The starting design is a 64-residue minibinder that lays two helices against a bacterial DUF2267 domain-containing protein. All structures and binding outcomes here are computed, not measured.

The target: MAMHVAAFEKTIEKSNAWIRELMQDLEWNDPQRAYRALRVVLHALRDHLPLGETAQLGAQLPMLLRGLYFEGWRPADRLAKERHEADFLLRVAEYFDNDSELETVGDLSRMVSAVFRILSRHVSRGEIADIVHLLPRELREYWA

The starting binder: MSEVNYLRLVKFIEKDKKDNPKLAAKMAKILKKKVEKNIKSPEDEEAYEQLEQFLQDYAKEQAQ

This is the structural model for those sequences.
């Protein structure tokens, strides 16, 4: 007997919808690349927020993406107080291969902005406002 | 990759020198500090040297 849990099917459907939105916004046609972009930006965001805000954002993600968001999370490795745009972008860049997912810092910035835009469409306005306030000032423009 | 490939990150930063020089310089400064604390290989030493050269070139351009 095959077991089909509707909640599992629904979270897959929701997660794929986010991937399609990201692909549309970036004009990419590789869903695996869009998946990697979503994964790395969520992980960087998780690691640049205070613990309470990290948890609050996670609570508003589709179930499958919430699992992805917390994968490999090491809260005890919280970073130094100085959180700059450049730190965030280097964190994201560390996950990308030199066989050309992204070629320039400008490409990286556009990718991060696209992921933030997806979050703004799906996460409550209050939670987005809290996140924007807590991130380095230079990253606030990415949410516009 | 189980470890950070600093030389590849340097190449990534250098590709954007023309379009986003100020941000690239900030990234280079941060990466240089990371490399300096974590040198494990000749490739890491080369990355450190390239970051120093990049920052020297940037400083010369800012002085013009």
């Amino acid at each position: 007997m095959a077991m089909h849990v509707a909640a599992f099917e629904k979270t897959i459907e929701k997660s794929n919808a986010w991937i399609r939105e990201l692909m549309q916004d970036l004009e990419w046609n590789d869903p695996q690349r869009a998946y990697r972009a979503l994964r790395v930006v969520l992980h960087a965001l998780r690691d640049h927020l205070p613990l309470g805000e990290t948890a609050q954002l996670g609570a508003q993600l589709p179930m499958l993406l919430r699992g992805l968001y917390f994968e490999g999370w090491r809260p005890a490795d919280r970073l130094a107080k100085e959180r700059h745009e450049a730190d965030f972008l280097l964190r994201v860049a560390e996950y990308f291969d030199n066989d050309s997912e992204l070629e320039t810092v400008g490409d990286l910035s556009r990718m991060v902005s696209a992921v933030f835009r997806i979050l703004s469409r799906h996460v409550s306005r209050g939670e987005i406002a809290d996140i924007v306030h807590l991130l380095p000032r230079e990253l606030r423009e990415y949410w516009a | 990759m189980s470890e950070v490939n600093y030389l590849r990150l340097v190449k990534f930063i250098e590709k954007d020198k023309k379009d986003n020089p100020k941000l690239a310089a900030k990234m280079a400064k941060i990466l240089k500090k990371k490399v300096e604390k974590n040198i494990k290989s000749p490739e890491d030493e080369e990355a450190y040297e390239q970051l120093e050269q990049f920052l020297q070139d940037y400083a010369k351009e800012q002085a013009q």

Every residue numbered above 64 below belongs to the target, and the rest to the binder. On the binder's first helix, L9 rests against A93 and E94, while F12 reaches A93, T104, V105 and L108. On the second, L23, M27 and I30 cover a largely nonpolar patch formed by A86, L89, L90 and V105. Acidic target residues border this patch, and K34 forms a salt bridge with one of them, E94. Each candidate is compared with the reference, the best design so far.

What happens with I30->Y/L31->I, two swaps on the second helix? Predicted affinity falls. I30 lies against A86, D87 and L90, while L31 only grazes L90. Tyrosine may be too bulky here, but the candidate cannot be placed reliably on the target, and neither swap can be singled out.

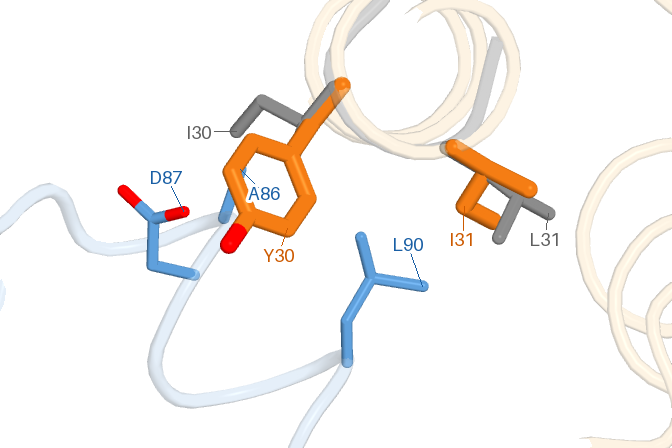
I30->Y/L31->I is laid onto the earlier pose beside target A86, D87 and L90, with old side chains gray, new ones orange and target residues blue. Each close-up shows one of several predicted models, with close polar atoms joined by dashes; the text follows the consensus of the predictions, so the two can differ.

How about M1->D/I30->K? Predicted affinity rises, and this candidate becomes the reference. Position 1, in the opening loop, makes no lasting contact before or after. K30 gives up isoleucine's packing with A86 and L90 but forms a salt bridge with D87. That charge pairing is a plausible source of the gain, though the swaps are not tested separately.

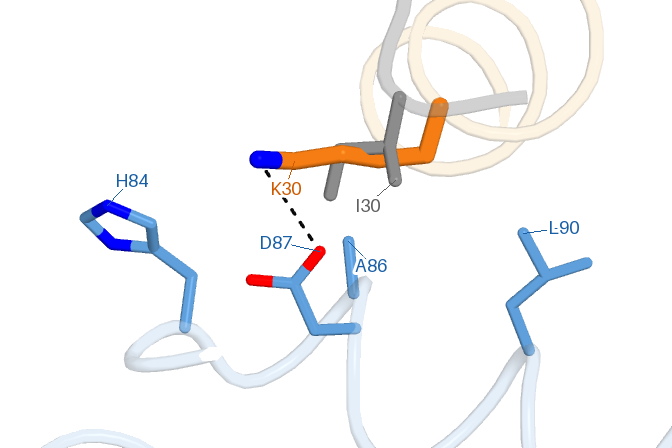
I30->K is shown with target H84, A86, D87 and L90.

What does M27->R do one helical turn away? Predicted affinity falls sharply. M27 sits among A86, L89, L90 and V105, and the arginine version has no dependable binding mode. The likely problem is burying a charge among nonpolar side chains that cannot replace the water it would lose.

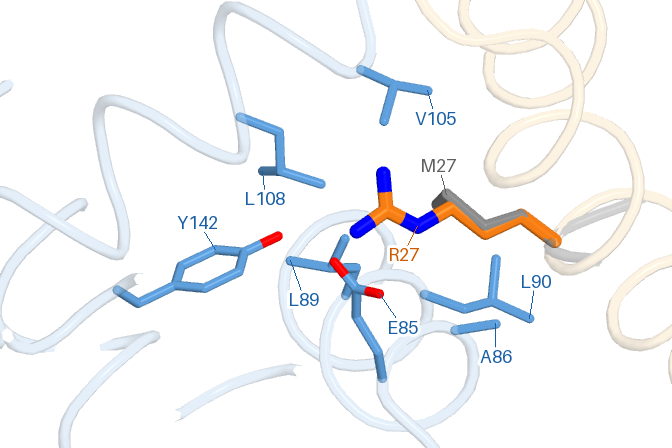
M27->R is laid onto the earlier pose among target A86, L89, L90 and V105.

How does the first helix take R8->E/F12->W/I13->W? The candidate is inferior by the score, and its placement is uncertain. In the reference, R8 hydrogen-bonds to the backbone of D97, F12 nestles between A93, L108 and the stretch from L102 to V105, and I13 just brushes V105. Glutamate could be repelled by the acidic loop, and the tryptophans could crowd the site.

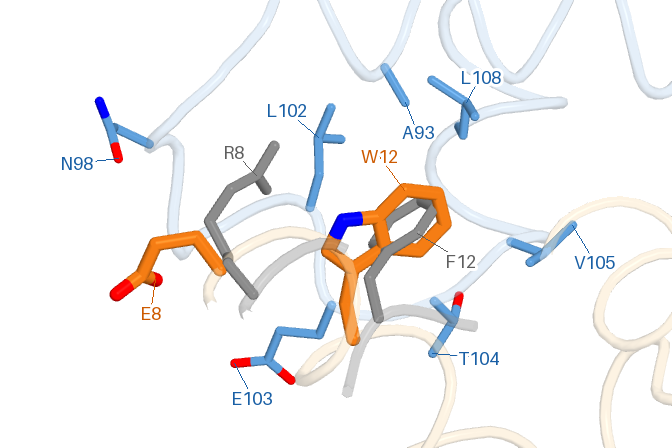
F12->W and R8->E appear with target A93, N98, L102 to V105, and L108.

And D16->S/L23->F/K26->H? This combination is far inferior by the score. D16 normally lies against T104 and V105, L23 meets E85, A86, L89 and V105, and K26 hardly reaches A86. Shortening one contact residue while enlarging another may spoil the fit, but there is no trustworthy structure to confirm it.

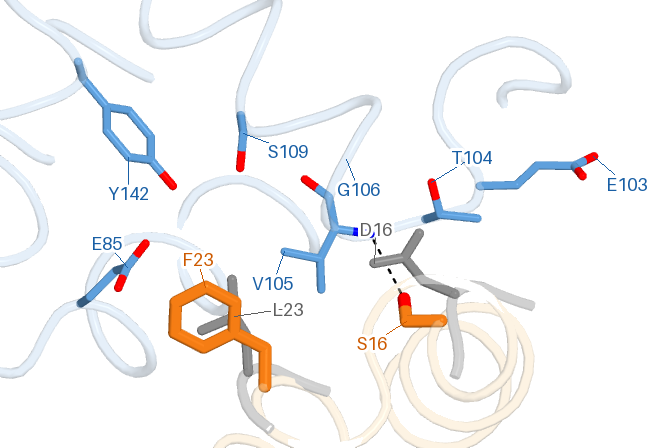
L23->F and D16->S are shown near target E85, T104, V105 and Y142.

Does the small swap L31->V matter? It does, and predicted affinity falls. In the current reference, L31 leans on L90. Valine is shorter and less favorable in a helix, so either reach or helix stability may suffer, although its contacts remain unresolved.

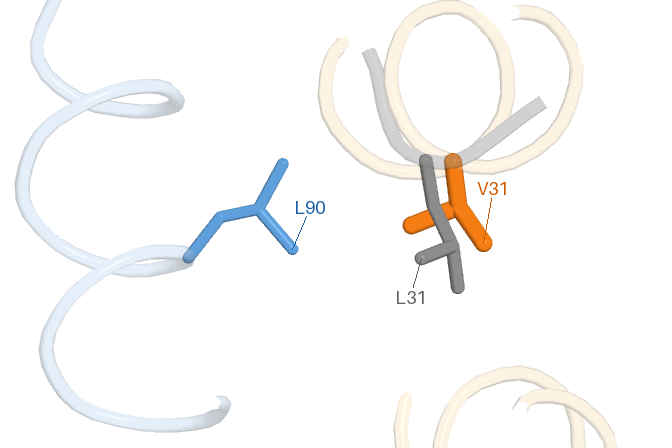
L31->V is shown beside target L90.

What comes of N5->H/L9->W? By the score, the pair is inferior to the reference. N5, in the opening loop, only skims D97, whereas L9 sits directly against A93 and E94. Tryptophan may need more room than that helix surface offers, but the candidate settles into no clear position.

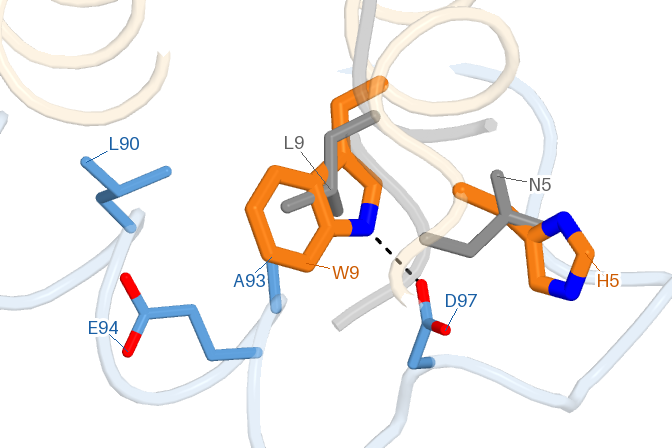
L9->W and N5->H appear with target L90, A93, E94 and D97.

What about an aromatic ring, with L31->F? Predicted affinity falls steeply, and the modelled complex becomes unreliable. Phenylalanine is hydrophobic, like the leucine that touches L90, but larger and flat. Together with the valine result, this suggests that shape matters at position 31 as well as hydrophobicity.

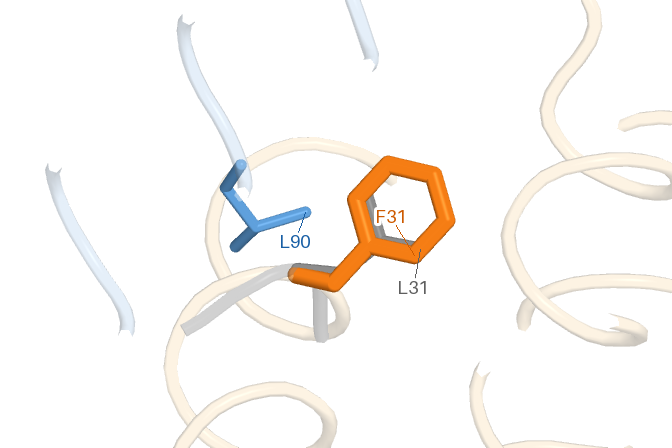
L31->F is drawn next to target L90.

How does K15->R/D16->L/L31->Y fare? It is far inferior by the score. The swaps replace the residues touching E103, the T104 and V105 pair, and L90, respectively, and no convincing arrangement emerges. Given the phenylalanine result, the ring at position 31 is a reasonable suspect, though the other swaps may contribute.

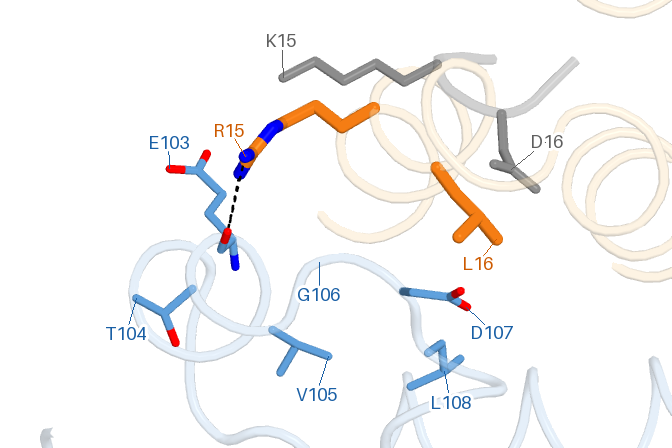
K15->R and D16->L are shown along target E103 to L108.

What if a polar side chain goes in, with L9->Q? Predicted affinity falls. Leucine can pack against the methyl group of A93 and the nonpolar stem of E94. Glutamine's amide may find no hydrogen-bond partner there, though where it would sit is unclear.

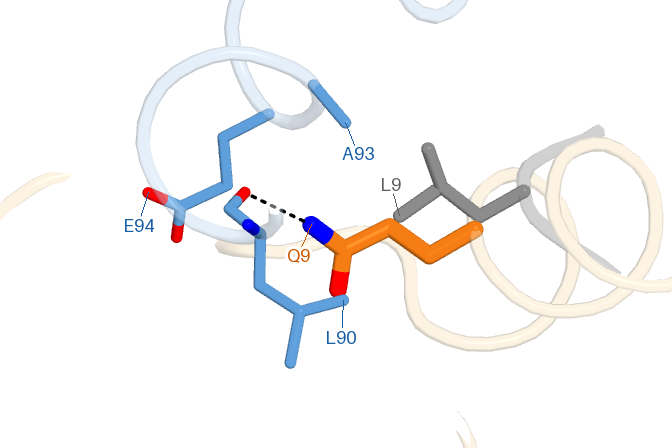
L9->Q appears with target L90, A93 and E94.

What is the effect of F12->M? The candidate is superior by the score and becomes the new reference. Methionine keeps the contacts from L102 to V105 while letting go of A93 and L108. Lost contacts do not explain a gain, but a flexible chain may follow this mostly loop surface more comfortably than a rigid ring.

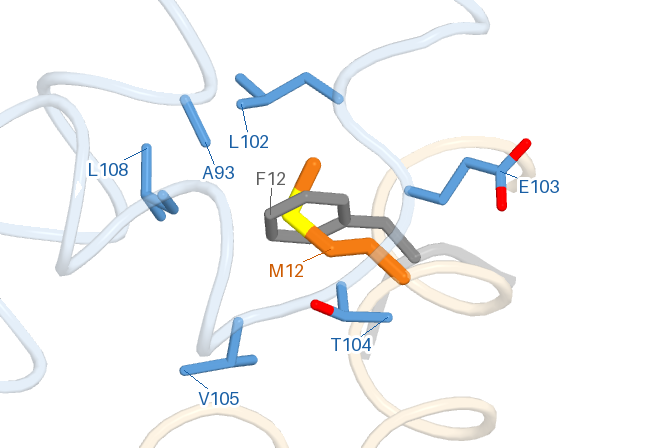
F12->M is shown with target A93, L102 to V105, and L108.

Where does R8->Q/M12->F lead? Predicted affinity falls a long way. F12 regains A93 and L108, while Q8 rests on D97 without the hydrogen bond that R8 makes to the A93 backbone in this reference. Elsewhere, L9 picks up E94 and K34 is no longer near the like-charged R91, so the contacts alone explain the result poorly. Undoing the methionine swap probably costs something, and losing arginine beside an acidic loop may add to it.

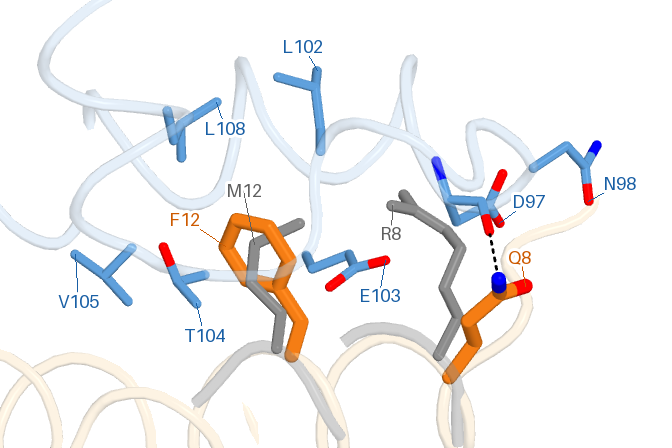
M12->F and R8->Q appear with target D97, N98, L102 to V105, and L108.

What about S2->H/D16->L/K30->I? Predicted affinity rises, and all three swaps pass into the reference. H2 hydrogen-bonds to D97, where serine had no stable contact. L16 puts a nonpolar side chain against V105, giving up aspartate's contact with T104 and its hydrogen bond to the G106 backbone. I30 trades the D87 salt bridge and a contact with H84 for packing across A86, D87 and L90.

The surroundings shift too. N5 meets D97, R8 bonds to the L102 backbone and L9 meets E94, while M12 loses L102, K15 loses its hold on E103 and L23 loses L89. No single swap can take the credit, so this does not show that isoleucine beats lysine at position 30.

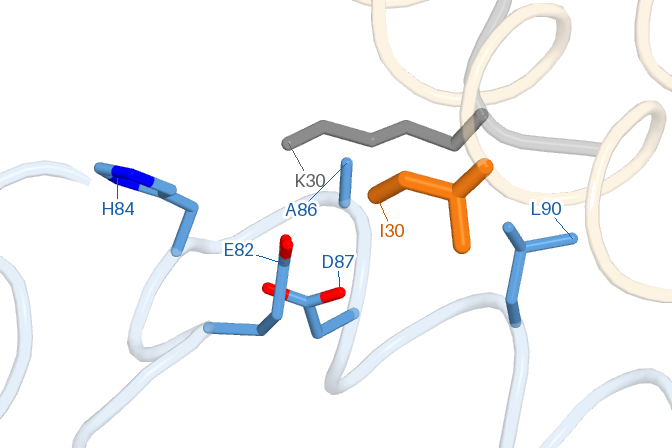
K30->I is shown with target E82, H84, A86, D87 and L90.

How does M27->I, one nonpolar residue for another, turn out? It is far inferior by the score. Isoleucine keeps A86 and L90 and adds L89, but no longer reaches V105. L23 also gains L89, while V4 loses E94, N5 loses D97 and R8 loses a hydrogen bond to the D99 backbone. Methionine's longer, unbranched chain seems better able to span the patch.

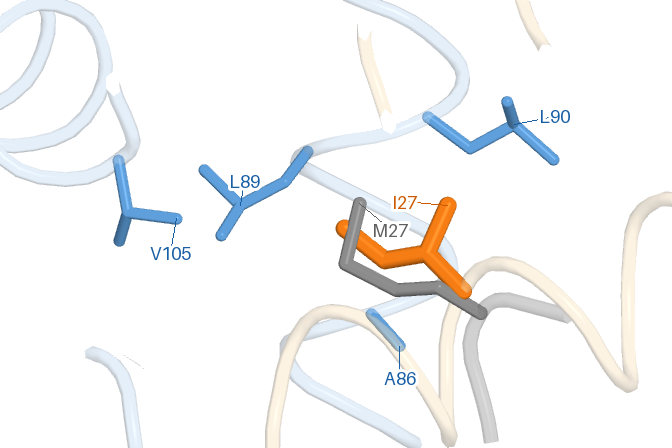
M27->I appears among target A86, L89, L90 and V105.

What happens when two leucines are shortened, with L9->V/L16->V? A large fall in predicted affinity follows. The valines keep the same partners, A93 and E94 for V9 and V105 for V16. M12 even gains A93 and K15 forms a salt bridge with E103, but M27 loses V105. That loss may matter, as may placing two weaker helix formers in the first helix.

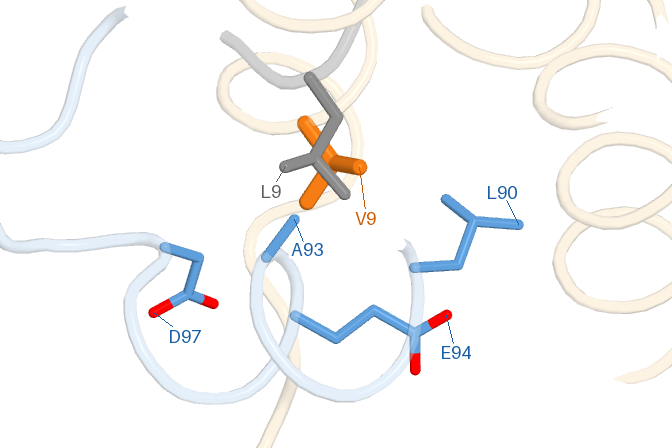
L9->V is shown with target L90, A93, E94 and D97.

And V4->I/K15->R/M27->I? Predicted affinity falls heavily. I4 touches E94 just as valine does, and R15 turns a glancing contact with E103 into a salt bridge and a hydrogen bond to its backbone. I27, however, again misses V105. That swap is very costly alone on the same reference, so it probably drives this result too.

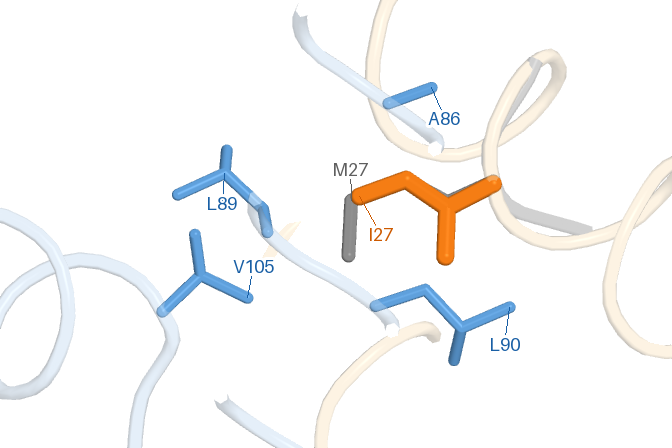
M27->I is drawn with target A86, L89, L90 and V105.

The best design overall is therefore the one reached with S2->H/D16->L/K30->I. Its net changes from the start are M1->D/S2->H/F12->M/D16->L, with position 30 back at isoleucine. Its predicted affinity is far above that of the starting design, and its interface is modelled with confidence.

Its sequence: DHEVNYLRLVKMIEKLKKDNPKLAAKMAKILKKKVEKNIKSPEDEEAYEQLEQFLQDYAKEQAQ

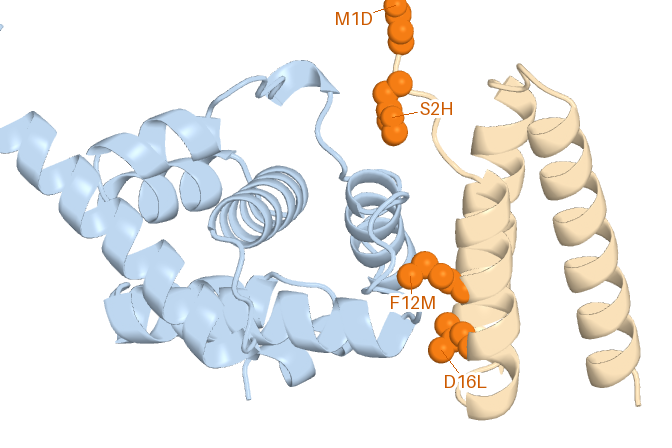
The final complex shows the target in pale blue and the binder in pale orange, with side chains that differ from the start as orange spheres.

For this target, the predictions favor a center of well-fitted, non-aromatic hydrophobic side chains. The clearest preferences are methionine at 27, spanning A86, L90 and V105, methionine at 12 beside E103, T104 and L108, leucine at 9 against A93 and E94, and leucine at 31 against L90. L16 on V105 and L23 on E85 and A86 extend this surface, though neither is tested alone. Position 30 appears to accept either isoleucine for packing or lysine for pairing with D87.

Around the acidic rim, the favored design offers hydrogen-bond donors and positive charge, with H2 and R8 at the D97 loop and K34 at E94. The predictions argue against charge or a short branched chain at 27, valine or an aromatic ring at 31, and glutamine at 9. Combinations that add large rings or valines to the first helix also fare poorly, and extra salt bridges at the rim do not rescue the modelled binding of candidates in which position 27 loses touch with V105.